Client: How can a nanobody cover exposed hydrophobic side chains while accommodating the acidic and basic residues beside them? That is the problem at this site on a WYL domain-containing protein from Pirellulaceae.

Target: MNRIKSSQQASSRSHAISRVRQQVSKAMRDPDRWVIRITYRDADGVVTDRRVSPTRWKNDYLFRALCTGRGDHRQFDIRRIESIKLDNAADVLMHEGVIKK

Starting nanobody: QVQLVESGGGLVQAGGSLRLSCAASGRTDGILAMGWFRQAQGKEREFVATITWSDGSTYYTNSVKGRFTISRDDATNTVYLQMNSLKPEDTAIYYCAALHRLSLDRLSERYLEIYWGQGTQVTVSS

Backbone model:
Amino acid sequence: MNRIKSSQQASSRSHAISRVRQQVSKAMRDPDRWVIRITYRDADGVVTDRRVSPTRWKNDYLFRALCTGRGDHRQFDIRRIESIKLDNAADVLMHEGVIKK
Amino acid sequence: QVQLVESGGGLVQAGGSLRLSCAASGRTDGILAMGWFRQAQGKEREFVATITWSDGSTYYTNSVKGRFTISRDDATNTVYLQMNSLKPEDTAIYYCAALHRLSLDRLSERYLEIYWGQGTQVTVSS
């Protein structure tokens, strides 16, 4: 019972991480079209919405990305991503163009 | 650095048409999307229409669907907004915007920035 339940939970988390990895990689391969919109939990437990352009992987879990705004190149851990969506460039402009700086 | 120059605004009667143009110059090879936003007196800036430069995908705010058409001309780096069946509530300053990705000469480092035009007034009289 406990072993089966623990195995199912680990498999579900592994599928979620694998889907996030695939989405990040897709955006990384076509950065002129795709940006990712993520809900991200930082080390302090604060959850934020971010739109980022992934540039490269550091390892199986960590990737670097450009954020909106000058000089804002940061590292993200896919295990801390709570939701992910690929947005095209027009969708990004639509949303970011109305946000208060 | 991208410079955006808007034209085509003016005064028009309800039911009329206007065509706005916005020409981009400078580092235009980094433009990912362009679009139009508007701000009526006493209101917040609102999205009107955007277009993805690479594939032509478009988005419109609901109140302009079927009346406004955004288009692009790759050869001149120009985006257009054809505005038909204009209504008094379309009165606003219309701003051109561009989402731009800057490439730094180091290790593929890039920045995402939005550049804005100065705006052009559209006034629709009843």
């Amino acid at each position: 019972m406990n072993r089966i339940k623990s195995s199912q939970q680990a498999s579900s988390r592994s599928h979620a991480i694998s889907r996030v990895r695939q989405q990040v990689s897709k955006a990384m391969r076509d950065p002129d079209r795709w940006v990712i919109r993520i809900t991200y939990r930082d080390a302090d437990g604060v959850v934020t919405d971010r739109r980022v352009s992934p540039t490269r992987w550091k390892n199986d879990y960590l990737f670097r990305a450009l954020c909106t705004g000058r000089g804002d190149h940061r590292q993200f851990d896919i295990r801390r991503i709570e939701s992910i969506k690929l947005d095209n460039a027009a969708d990004v402009l639509m949303h970011e163009g109305v946000i208060k700086k | 650095q991208v410079q955006l120059v808007e034209s085509g605004g003016g005064l028009v009667q309800a039911g009329g048409s206007l065509r706005l143009s916005c020409a981009a110059s400078g580092r235009t090879d980094g433009i990912l999307a362009m679009g139009w936003f508007r701000q009526a007196q006493g209101k917040e800036r609102e999205f009107v229409a955007t277009i993805t430069w690479s594939d032509g995908s478009t988005y419109y705010t609901n109140s302009v669907k079927g009346r406004f058409t955004i288009s692009r001309d790759d050869a001149t780096n120009t985006v257009y907004l054809q505005m038909n069946s204009l209504k008094p509530e379309d009165t606003a300053i219309y701003y051109c915007a561009a989402l731009h990705r800057l490439s730094l000469d180091r290790l593929s480092e890039r920045y995402l920035e939005i550049y804005w035009g100065q705006g052009t007034q559209v006034t629709v009289s009843s």

Consultant: The site combines a helical stretch around target Leu93, a loop bearing Asp32 and Arg33, and neighbouring strands. All structures and outcomes here are computed, and none has been confirmed by experiment. Numbering runs sequentially along each chain, without an antibody scheme. Every swap is in the binder, and each variant is compared with the parent, the best design so far.

Client: Does Leu32→Ile in CDR1 reduce affinity?

Consultant: No, predicted affinity increases. Leucine rests against target Asp32, while isoleucine also reaches target Ala89, so its branching may fit better between loop and helix. This variant becomes the parent.

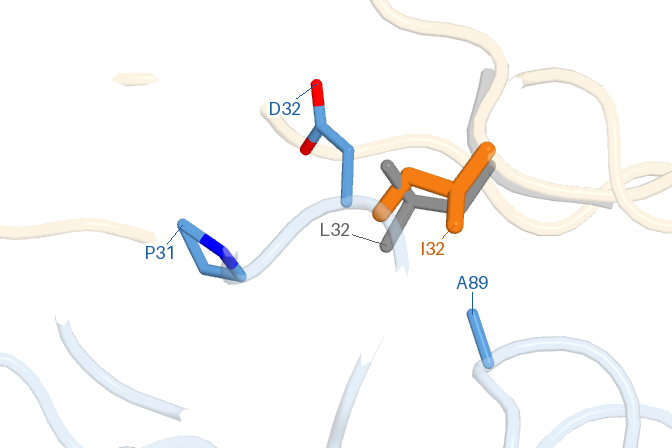
Leu32→Ile near target Pro31, Asp32 and Ala89, with the old side chain gray, the new one orange and target residues blue. In every panel, a dashed line is a polar contact in that particular model; only those that persist from model to model count as bonds in the text.

Client: Arg101→His in CDR3: good idea or bad for binding?

Consultant: Bad; modelled binding drops. Arginine forms a salt bridge with target Asp32 and hydrogen bonds to target Ser53 and the Pro31 backbone. Histidine, shorter and mostly neutral, keeps only the packing against Pro31, which probably explains the loss.

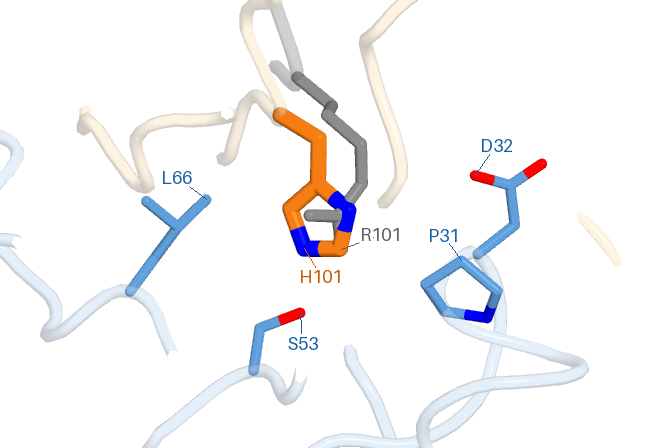
Arg101→His near target Pro31, Asp32 and Ser53.

Client: Could Ser54→Asp in CDR2 weaken the interaction?

Consultant: Yes, it is predicted to weaken it greatly. Serine grazes target Asp32 and Arg33, and aspartate only brushes Arg33, forming no salt bridge. An uncompensated negative charge near Asp32 may be the cost.

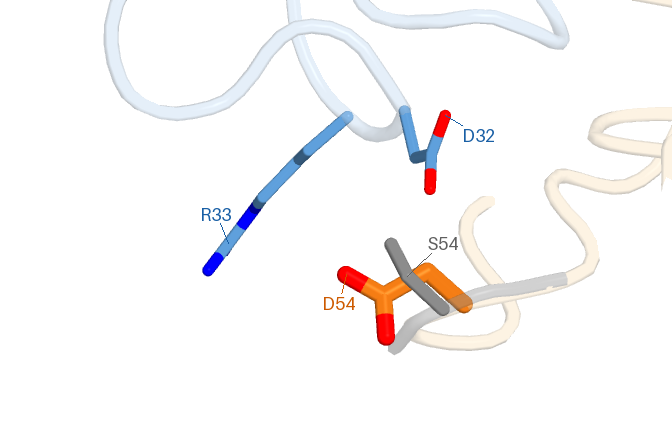
Ser54→Asp beside target Asp32 and Arg33.

Client: What is the expected outcome of Leu99→Phe in CDR3?

Consultant: Binding is likely to be severely impaired. Leucine sits against Val92 on the target helix, but phenylalanine yields no reliable bound arrangement. The ring may be too bulky, though there are no dependable contacts to confirm that.

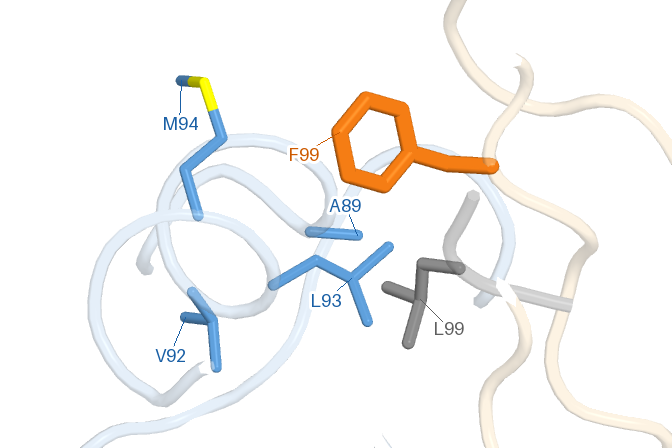
Leu99→Phe with target Ala89, Val92, Leu93 and Met94.

Client: Does Ile114→Thr in CDR3 lower affinity?

Consultant: No, computed affinity seems steady. Isoleucine lies against target Leu93 and Glu96, which the smaller threonine hardly reaches. That packing appears dispensable, but with nothing gained, the parent keeps isoleucine.

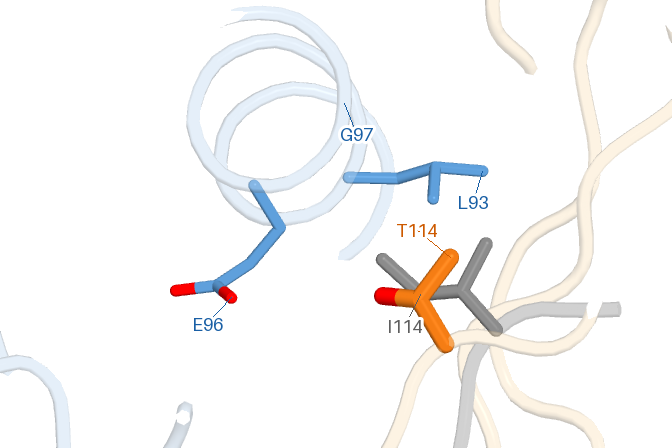
Ile114→Thr near target Leu93 and Glu96.

Client: Is Thr52→Ser in CDR2 a good or bad move?

Consultant: A good one, as predicted affinity rises. Both residues merely skim target Asn88 and Ala90. Nearby, binder Thr50 regains a hydrogen bond to the target Ala90 backbone, but that also happens in the Arg101→His variant, so the contacts leave the gain unexplained. Ser52 is carried forward.

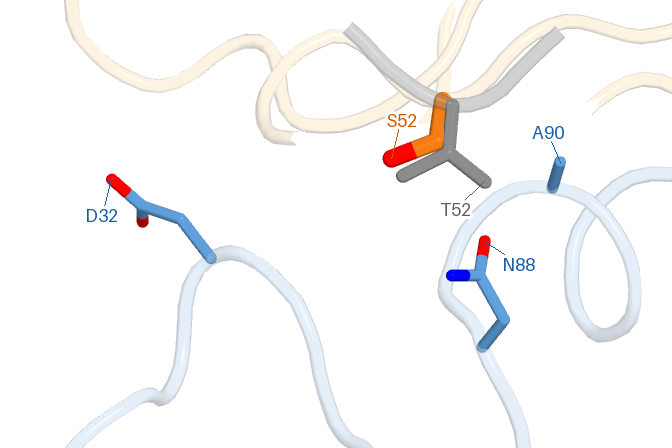
Thr52→Ser near target Asn88 and Ala90.

Client: Might Arg110→Pro in CDR3 weaken the interaction?

Consultant: Unlikely; it is expected to strengthen it. Arginine makes only glancing contact with target Leu66 and Gly71. Proline nestles against target Thr55, and its backbone hydrogen bonds to target His73. Binder Glu109 also recovers a salt bridge with target Arg64, and binder Ser57 gains a hydrogen bond to target Asn88. Proline restricts backbone motion and may hold the loop in a shape suited to these strands. It joins the parent.

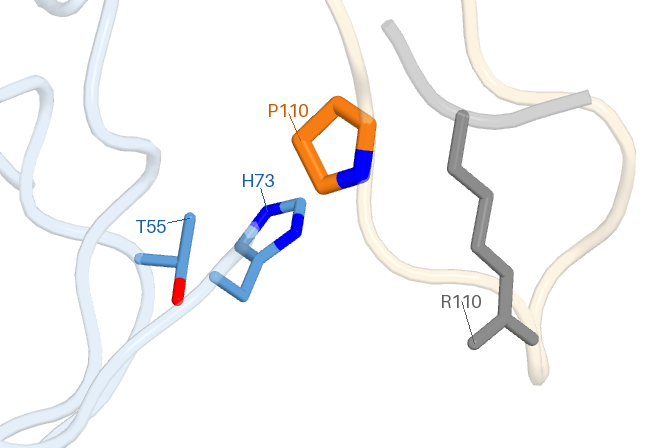
Arg110→Pro near target Thr55 and His73, with the old binder laid onto the new pose.

Client: How should Ser103→Arg in CDR3 compare with the parent?

Consultant: Predicted binding is comparable. Neither residue makes lasting contact with the target, so the added charge apparently finds no partner. Serine stays.

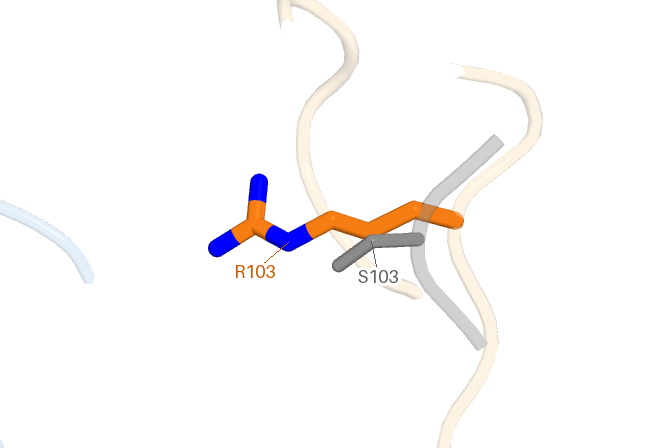
Ser103→Arg, with no target residue close enough to be drawn.

Client: Does Leu99→Asn cost affinity?

Consultant: Yes, predicted affinity falls sharply. In this parent, leucine covers target Val92 and Leu93. Asparagine instead hydrogen bonds to the Leu93 backbone and touches target Met94. The binder shifts, and its framework Phe37 loses target Leu93 and Gly97. A polar amide seems a poor substitute on this greasy surface.

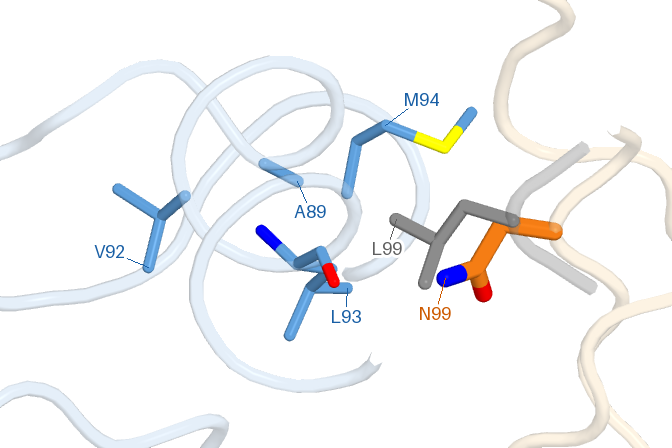
Leu99→Asn near target Val92, Leu93 and Met94.

Client: Tyr111→Leu in CDR3: does it help or hurt?

Consultant: It hurts; modelled binding drops. Tyrosine only brushes target Leu66, whereas leucine packs against both Leu66 and target Asp72. Elsewhere, binder Ser54 loses its contact with target Arg33, and binder Ser57 its bond to target Asn88. The ring may support the loop's shape, but the local contacts don't explain the decline.

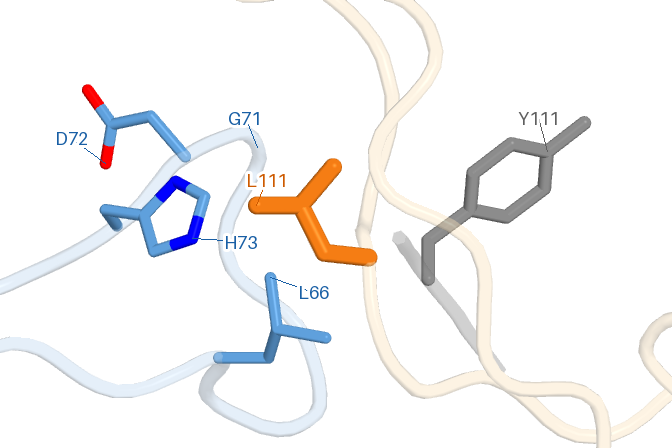
Tyr111→Leu near target Leu66 and Asp72.

Client: Could Ala97→Phe, at the base of CDR3, loosen binding?

Consultant: Yes, the predicted loss is large. Alanine just reaches target Leu93, and with phenylalanine no trustworthy complex emerges. Presumably there is too little room for a ring, either against the target or within the nanobody.

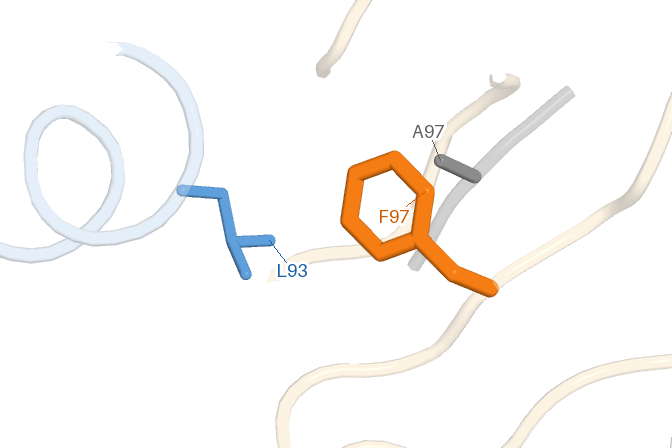
Ala97→Phe near target Leu93.

Client: What is the forecast for Arg101→Tyr?

Consultant: Binding is likely to be far weaker than the parent's. Tyrosine retains contact with target Pro31 and adds target Leu66, but gives up the salt bridge to target Asp32. Binder Pro110 also loses its bond to target His73. Extra packing apparently cannot replace the charge pair.

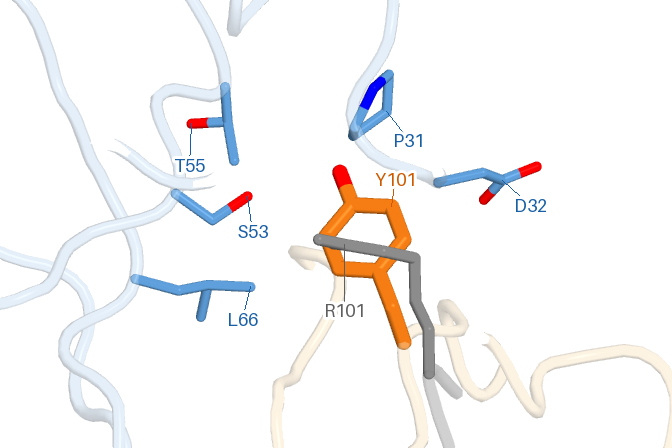
Arg101→Tyr near target Pro31, Asp32 and Leu66.

Client: Does Tyr111→Phe reduce affinity?

Consultant: No, affinity looks unchanged in the prediction. Both rings graze target Leu66, and the other contacts persist. Set beside the leucine variant, this suggests that the ring matters and the hydroxyl does not. Tyrosine remains.

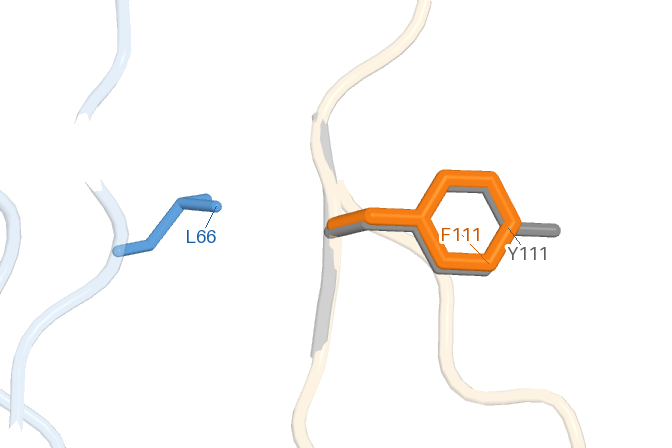
Tyr111→Phe beside target Leu66.

Client: Met34→Trp in CDR1: good idea or bad?

Consultant: Bad, with a predicted drop in binding. Either side chain scarcely meets target Leu93, yet binder Arg101 loses its salt bridge to target Asp32, and binder Ser57 its bond to target Asn88. This position usually faces the nanobody's core, so tryptophan may disturb the loops from within.

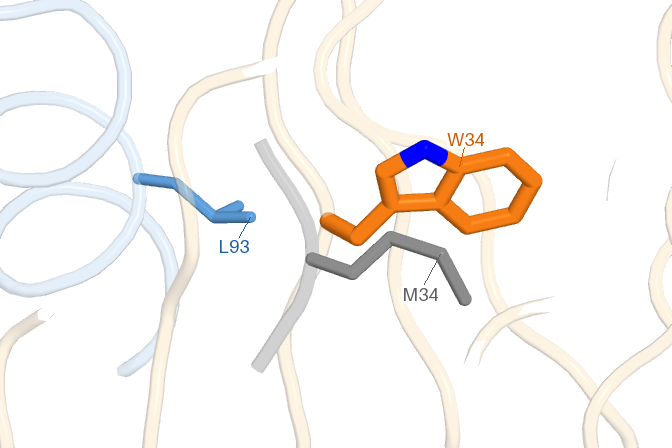
Met34→Trp near target Leu93.

Client: Could Ser52→Asn weaken the interaction?

Consultant: Unlikely; computed binding stays similar. Where serine skims target Asn88 and Ala90, asparagine hydrogen bonds to Asn88 and the target Asp32 backbone. Those bonds may only repay the cost of stripping water from the amide. The parent keeps serine.

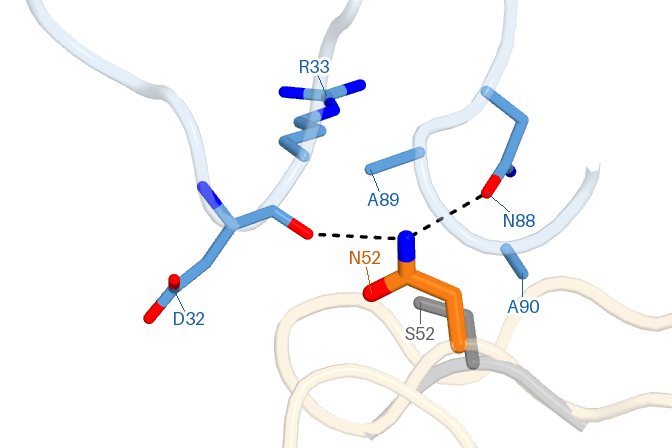
Ser52→Asn near target Asp32, Asn88 and Ala90.

Client: What should I expect from Ser54→Glu?

Consultant: Binding is likely impaired. Serine now rests against target Arg33. Glutamate keeps that contact and adds a salt bridge, but brings its charge close to target Asp32. Repulsion plausibly outweighs the attraction, consistent with the aspartate variant.

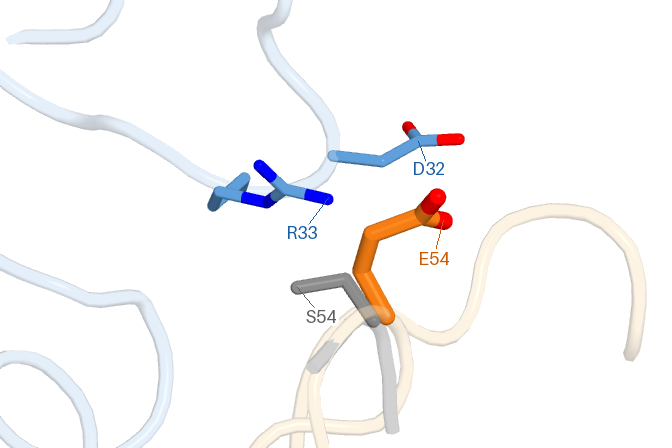
Ser54→Glu beside target Asp32 and Arg33.

Client: Does Leu99→Gly lower affinity?

Consultant: Yes, modelled affinity decreases steeply. Glycine abandons the packing on target Val92 and Leu93 and hardly touches target Met94. The binder again slips, pulling its Phe37 off target Leu93 and Gly97. With the ring and the amide also faring poorly, this spot seems to need leucine's size as well as its hydrophobicity.

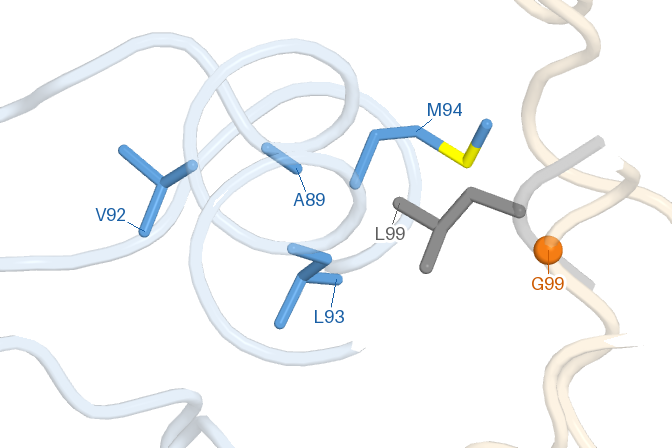
Leu99→Gly near target Val92, Leu93 and Met94.

Client: Is Arg101→Lys good or bad for binding?

Consultant: Very bad, according to the prediction. Lysine packs against target Pro31 and Leu66 and hydrogen bonds to target Ser53 and the Pro31 backbone. Like histidine and tyrosine, however, it misses the salt bridge to target Asp32. Positive charge alone seems insufficient without arginine's reach and broad guanidinium group.

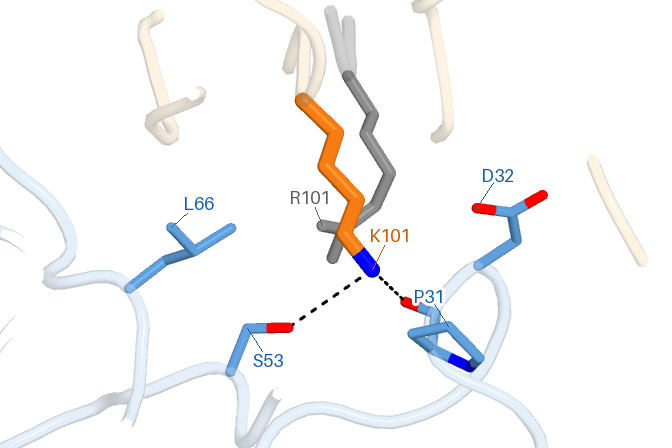
Arg101→Lys near target Pro31, Asp32, Ser53 and Leu66.

Client: Could Ile32→Leu weaken the interaction in this parent?

Consultant: Yes, it is expected to weaken it substantially. Restoring leucine preserves contact with target Asp32 but forfeits target Ala89, and binder Ser57 loses its bond to target Asn88. This supports the idea that side-chain shape matters here, since the two residues are isomers.

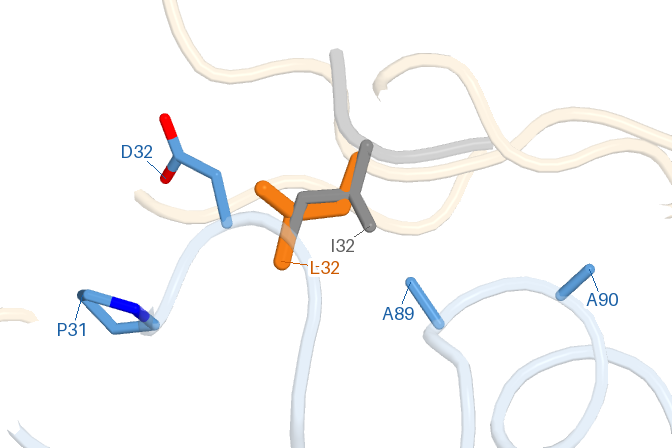
Ile32→Leu near target Asp32 and Ala89.

Client: Which design comes out best overall?

Consultant: The one carrying Leu32→Ile, Thr52→Ser and Arg110→Pro. Its predicted binding is far better than the starting nanobody's, and its interface is modelled with confidence.

Final nanobody: QVQLVESGGGLVQAGGSLRLSCAASGRTDGIIAMGWFRQAQGKEREFVATISWSDGSTYYTNSVKGRFTISRDDATNTVYLQMNSLKPEDTAIYYCAALHRLSLDRLSEPYLEIYWGQGTQVTVSS

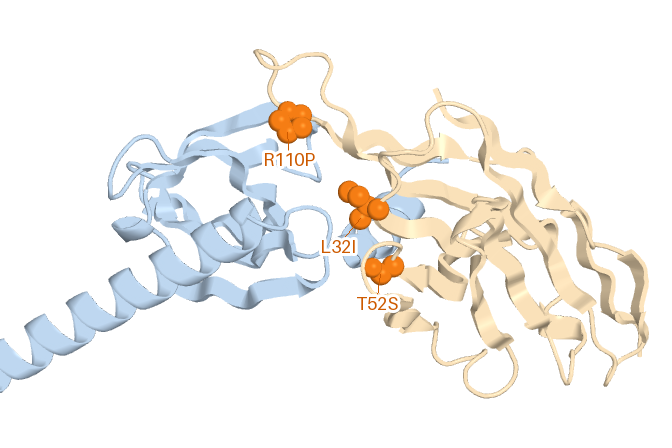
The final complex, with the target pale blue, the binder pale orange and the side chains that differ from the start as orange spheres.

Client: So what does this target want from a binder?

Consultant: The predictions favor well-fitted hydrophobic side chains along the target helix, with binder Leu99 on Val92 and Leu93, and binder Ile32 spanning target Ala89 and Asp32. Framework Phe37, Phe47 and Trp116 also cover the helix, though no variant tests them.

Around that patch, they favor binder Arg101 paired with target Asp32, and binder Pro110 against target Thr55 and His73. Binder Asp55 and Glu109, also untested, pair with target Arg33 and Arg64 respectively. Binder position 52 does well with serine or asparagine, 54 with serine and 111 with an aromatic ring, while 103 and 114 tolerate the swaps tried.

The predictions argue against acids at binder position 54, bulky rings at 34, 97 or 99, a polar or missing side chain at 99, and replacing Arg101, even with lysine.